Recognition of a Phosphopantetheine-Binding Protein by a Nanobody

The target was a phosphopantetheine-binding protein from Amycolatopsis, or possibly one domain of it. The site was a surface formed by helices and their adjoining loops, and the binder was a nanobody of 117 residues. All structures and binding outcomes described here were predicted by computation, and none was measured.

Target sequence: MPDRACPIGDYGRHRLPVNGFVMVAAGRLVYRRAMFSLSADEVESRIKRILVEDAYLDLPVDSIRASDGLAVDLGLDSLGFTELRVQCERQFATKIPDEQFNSVRFHSVGSVRDLILELHR

Starting nanobody: QVQLQESGGGLVQAGGSLRLSCKASGITISTYVMTWYRQAPGKERELVALILPGGITATVDSVKGRFTISRDNVQNTVYLEMNNLKPEDTAVYYCNADNVFTGANYWGQGTQVTVSS

Numbering runs sequentially along each chain, with no antibody scheme applied. At the outset, the nanobody's CDR2 lay against target F36, L38, E42, V43 and Q91 to A93, while its CDR3 reached target R28, E89 and A93 to K95. Each candidate was made by changing the best nanobody so far, called the reference, and was compared with it.

The first candidate carried I56→L in CDR2, where isoleucine rested against target E42, V43 and F92. The modelled interaction was essentially unchanged, and the starting design remained the reference. Leucine kept those partners and reached target R46 in a shifted pose, suggesting that either aliphatic shape could fit.

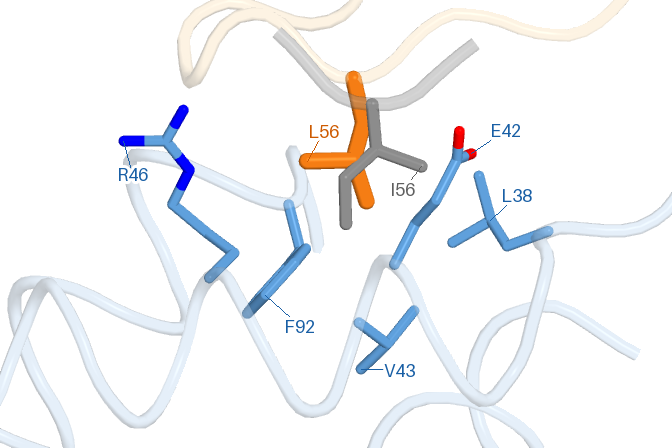
I56→L beside target E42, V43, R46 and F92, with the old side chain gray, the new one orange and target residues blue. Each close-up shows one of several predicted models, with close polar atoms joined by dashes; the text goes by what most predictions agree on, which may be fewer bonds.

A58→V enlarged a CDR2 alanine that touched target F36. The change was predicted to stabilize the complex, and this candidate became the reference. The pose shifted, leaving valine only grazing target A34 and L38. Extra nonpolar surface may have helped, but such faint contacts did not fully explain the gain.

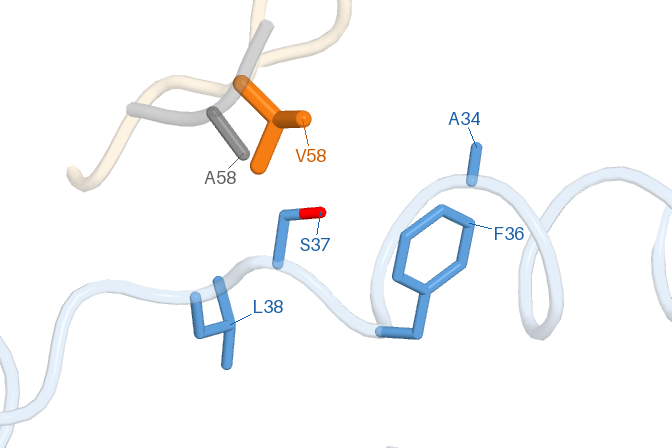
A58→V near target A34, F36 and L38.

I56→E put an acid in place of the isoleucine lying against target E42, V43 and F92. The modelled interaction became much weaker, and no reliable pose emerged. A carboxylate here would probably be repelled by E42 and lose its hydration against the two nonpolar residues, costs that neither isoleucine nor leucine would pay.

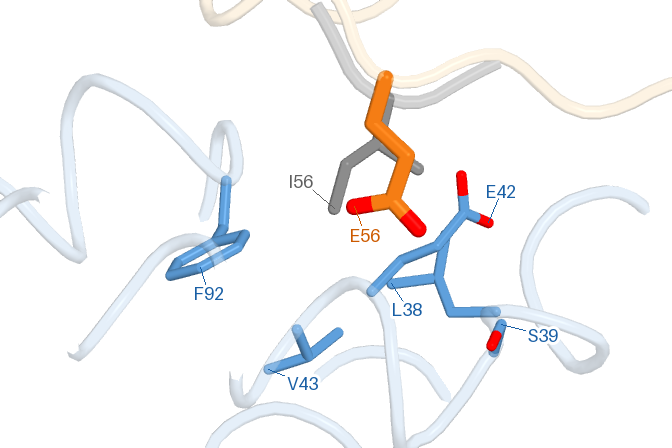
I56→E laid onto the reference pose, near target E42, V43 and F92.

In CDR1, V33→L lengthened a side chain that met target Y31. This was predicted to destabilize the complex severely, and the nanobody could not be placed with confidence. The space beside the tyrosine may have suited compact valine but not the longer reach of leucine.

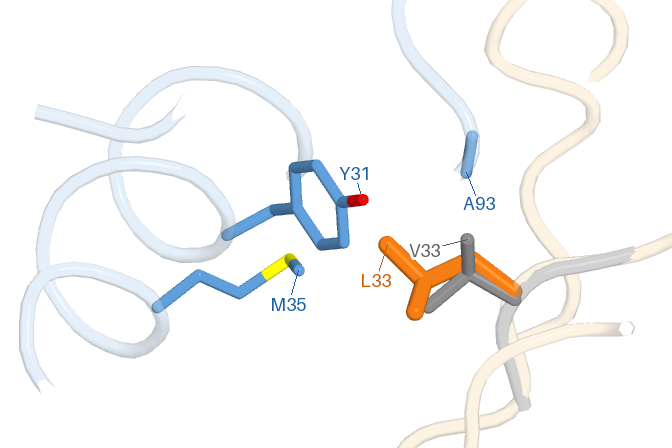
V33→L laid onto the reference pose, near target Y31 and M35.

The next candidate combined I56→L, at the contact with target E42, V43 and F92, with D98→W in CDR3. The aspartate had formed a salt bridge with target R28 in the starting design but only brushed it in the reference. The modelled interaction weakened greatly, leaving no dependable pose. Since leucine had been tolerated earlier, suspicion fell on the bulky, uncharged tryptophan, although it was never tried alone.

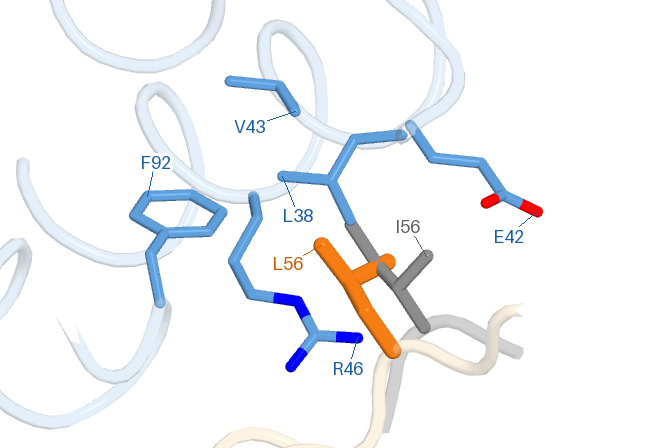
I56→L, one of the paired changes, beside target E42, V43, R46 and F92.

N105→S shortened a CDR3 residue with no consistent target partner. Predicted stability stayed about level, and the reference was retained. Serine lightly touched target R28. As the pose shifted, nanobody V60 met target M35, while nanobody V33 and L50 lost target Y31. Position 105 appeared to be peripheral.

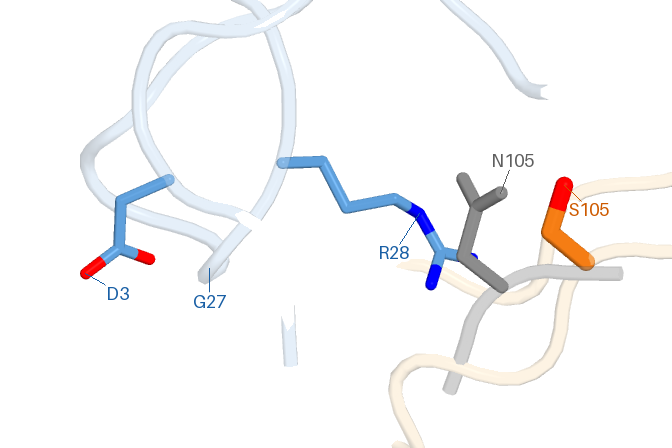
N105→S near target G27 and R28.

P53→F replaced the CDR2 proline that sat against target A93. A large destabilization was predicted, with no convincing pose. Phenylalanine may have been too big for this close approach, and removing proline would also have relaxed a constraint on the loop's backbone.

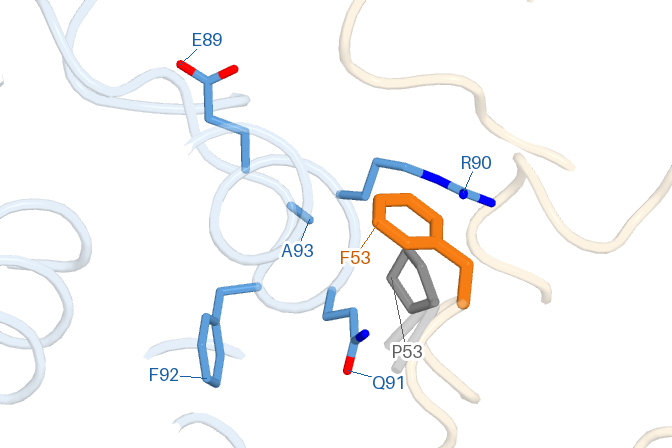
P53→F near target Q91, F92 and A93.

I56→L was then paired with N99→Q. The isoleucine contacted target E42, V43 and F92, and the CDR3 asparagine skimmed target R28. The modelled interaction grew stronger, and both changes entered the reference. Leucine added target L38 and R46 to the old contacts, whereas glutamine had no regular partner. In the shifted pose, nanobody V58 settled against target L38, while nanobody V33 lost target Y31 and nanobody F101 lost target R90. Closer packing around L38 was a plausible cause, but leucine alone had made no difference in the starting design, so neither change could be given the credit.

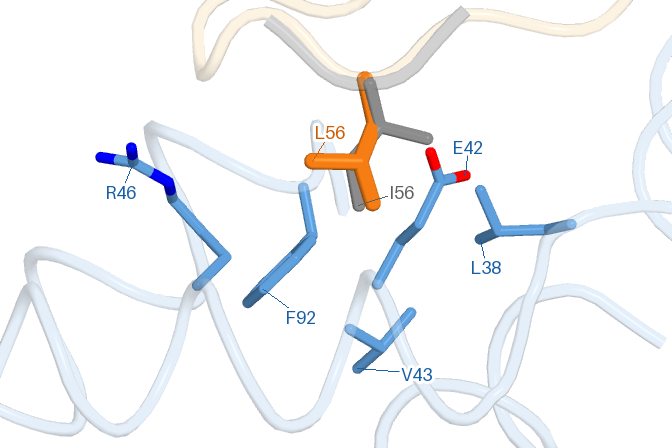
I56→L, one of the paired changes, among target L38, E42, V43, R46 and F92.

G54→P altered a CDR2 glycine whose backbone was hydrogen-bonded to that of target Q91. The complex was predicted to be far less stable, and its pose was uncertain. Proline lacks an amide hydrogen and restricts backbone angles, so it probably could not reproduce the glycine's geometry.

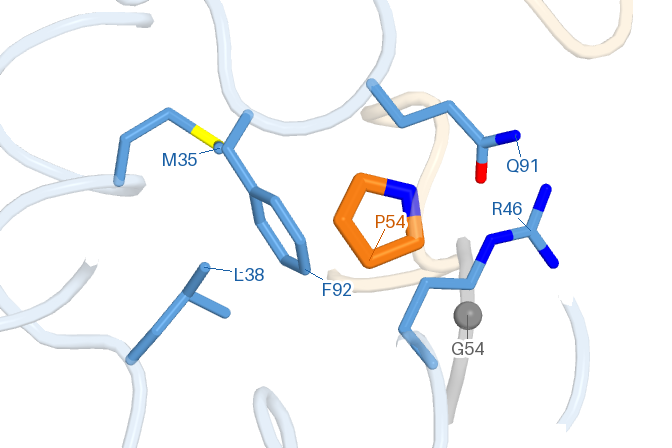
G54→P near target R46, Q91 and F92.

L52→F introduced an aromatic ring where CDR2 leucine nestled against target M35 and F92. The modelled interaction fell off sharply, and no trustworthy pose was found. Both side chains are hydrophobic, so the likely difficulty was fitting a broad, rigid ring into the leucine's space.

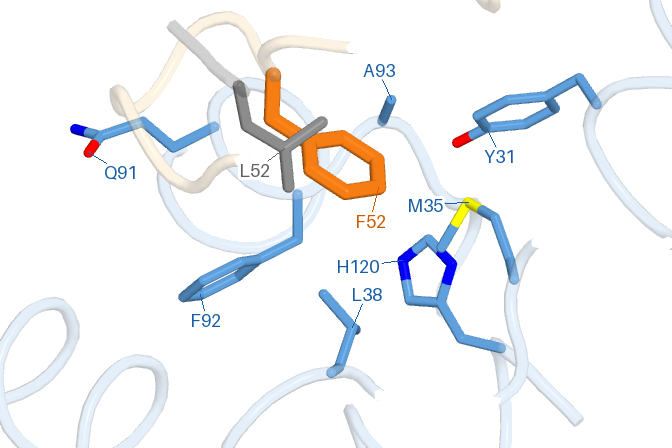
L52→F near target M35, L38 and F92.

G103→H added a side chain to a CDR3 position that had no lasting contact with the target. This was predicted to destabilize the complex heavily, with no well-defined pose. Lost contacts could not account for the result, though the loop may have needed glycine's flexibility or small size.

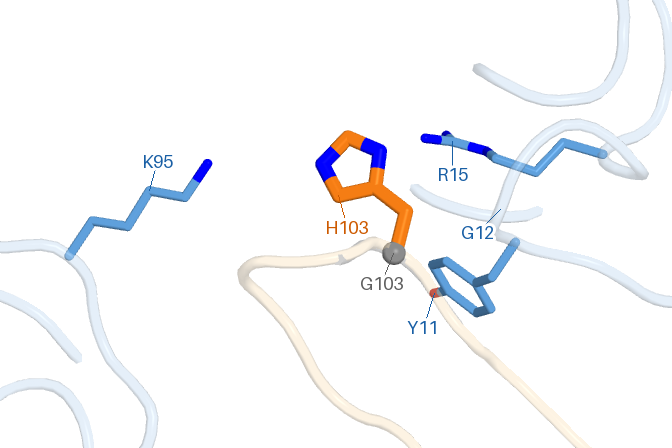
G103→H laid onto the reference pose, near target Y11, R15 and K95.

V58→A restored the original residue where valine now lay against target A34 and L38. The modelled interaction became far weaker. The pose shifted and alanine held no steady contact. Together with the earlier forward change, this suggested that valine filled a nonpolar space that a single methyl group could not span.

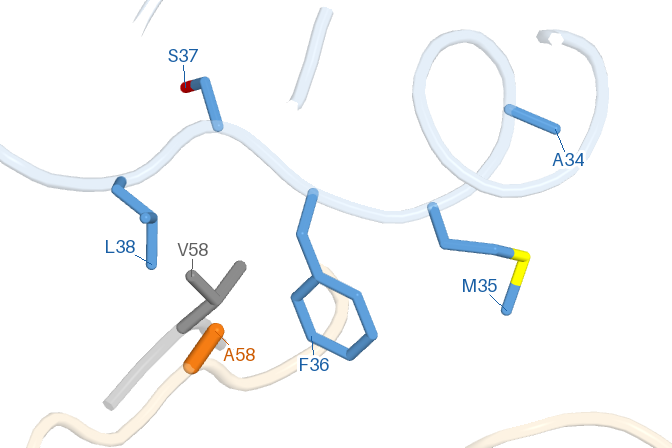
V58→A near target A34 and L38.

G54→F placed a large side chain at the glycine that shared a backbone hydrogen bond with target Q91. Predicted stability dropped steeply, and the binding pose was unresolved. Unlike proline, phenylalanine retains an amide hydrogen, so their shared difficulty was probably crowding or a backbone conformation best reached by glycine.

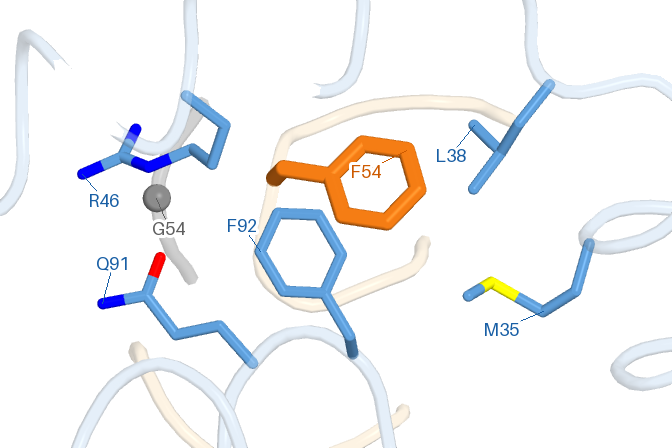
G54→F near target M35, L38, R46 and Q91.

L50→F enlarged the CDR2 leucine in contact with target Y31 and M35. The change was predicted to be strongly destabilizing and gave no credible pose. As at nanobody position 52, a ring probably demanded more room than the target offered, despite the possibility of aromatic stacking with Y31.

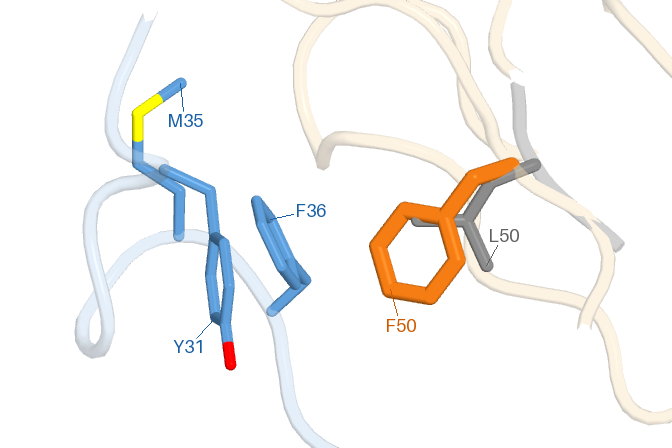
L50→F near target Y31, M35 and F36.

Another candidate joined T59→H, at a CDR2 threonine that just reached target S37, with N105→G, at the CDR3 asparagine lacking a steady partner. The modelled interaction was about as strong as before, and neither change was kept. In a shifted pose, histidine still only brushed S37, and glycine came faintly into contact with target H14 and R15. Both positions seemed to lie at the margin of the interface.

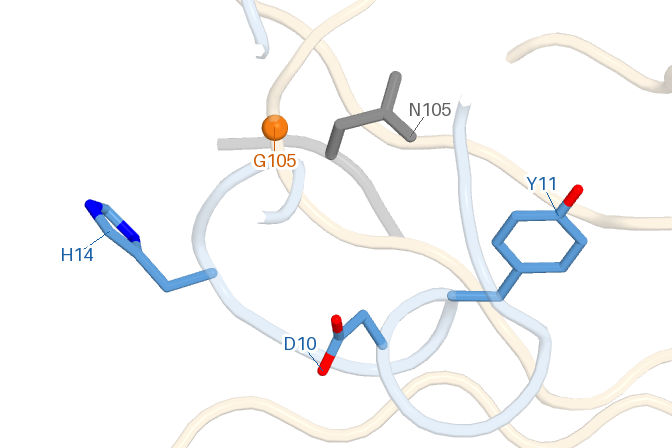
N105→G, one of the paired changes, near target D10, Y11 and H14.

V100→I added one carbon to a CDR3 side chain that rested on target A93. This was predicted to stabilize the complex, and the candidate became the reference. With a shift in pose, isoleucine lay against target R28 and Y31, and its backbone formed a hydrogen bond to R28. Nanobody F101 took over the contact with target A93 and gave up target E89. The longer side chain probably reached the tyrosine ring and the arginine's aliphatic stem more effectively.

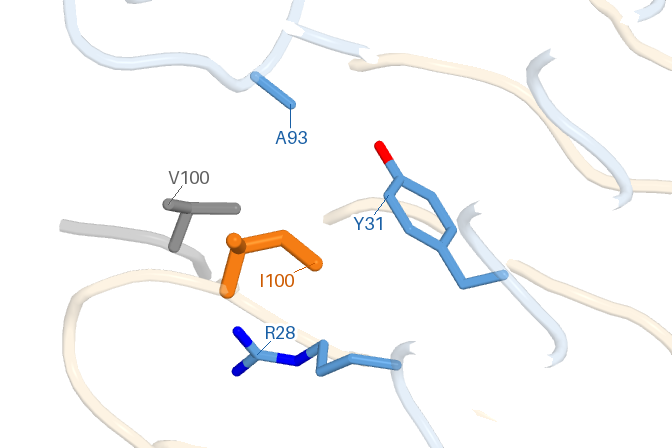
V100→I near target R28, Y31 and A93.

G54→I was combined with F101→N. The glycine's backbone was by now hydrogen-bonded to both target R46 and Q91, and the CDR3 phenylalanine covered target A93, T94 and K95. The modelled interaction was very much weaker. The nanobody adopted a different pose, with isoleucine against target M35, L38 and Q91 but without the hydrogen bonds, and asparagine against target E89. The result fitted the earlier losses at position 54, although removal of the aromatic ring could also have contributed.

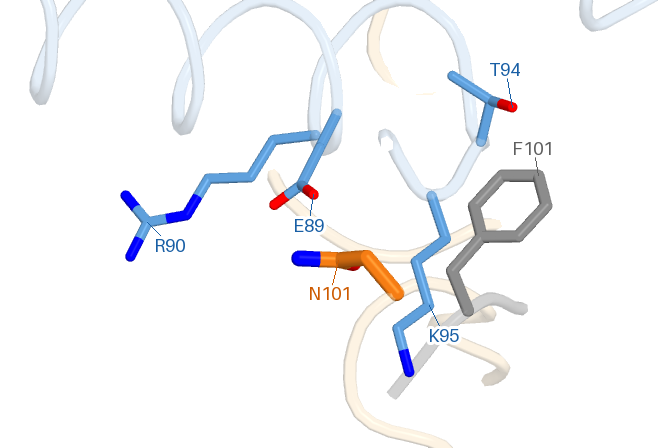
F101→N, one of the paired changes, with the old nanobody laid onto the new pose near target E89, R90, T94 and K95.

The best design overall carried I56→L, A58→V, N99→Q and V100→I. Its predicted interaction was far stronger than that of the starting nanobody, and its interface was modelled with confidence.

Final nanobody: QVQLQESGGGLVQAGGSLRLSCKASGITISTYVMTWYRQAPGKERELVALILPGGLTVTVDSVKGRFTISRDNVQNTVYLEMNNLKPEDTAVYYCNADQIFTGANYWGQGTQVTVSS

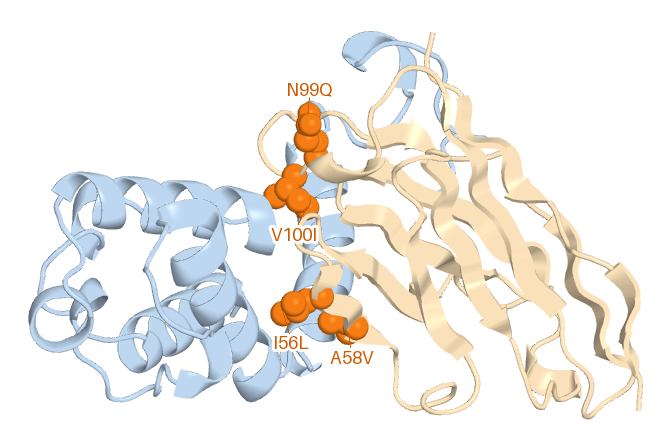
The final complex, with the target pale blue, the nanobody pale orange and the side chains that differ from the start shown as orange spheres.

The predictions favored a closely fitted, largely aliphatic surface against this target. In the nanobody, that meant V33 and L50 against target Y31, L50 and L52 against target M35, and L52 against target F92, with framework L47 covering target V30 and A34. Position 56 suited leucine or isoleucine beside target E42, V43 and F92, while position 58 favored valine over alanine against target A34 and L38. Nanobody P53 and G54 were best preserved, the proline meeting target A93 and the glycine making backbone hydrogen bonds to target R46 and Q91.

In CDR3, the predictions preferred isoleucine at position 100, against target R28 and Y31. The best design also kept the salt bridge from nanobody D98 to target R28 and the ring of nanobody F101 over target A93 to K95, although neither residue was changed in isolation. Nanobody positions 59 and 105 tolerated the changes tried, whereas G103 was best left alone despite its lack of contacts. The predictions argued against phenylalanine at nanobody positions 50, 52 and 53, leucine at 33, a side chain at 54, and an acid at 56 facing target E42.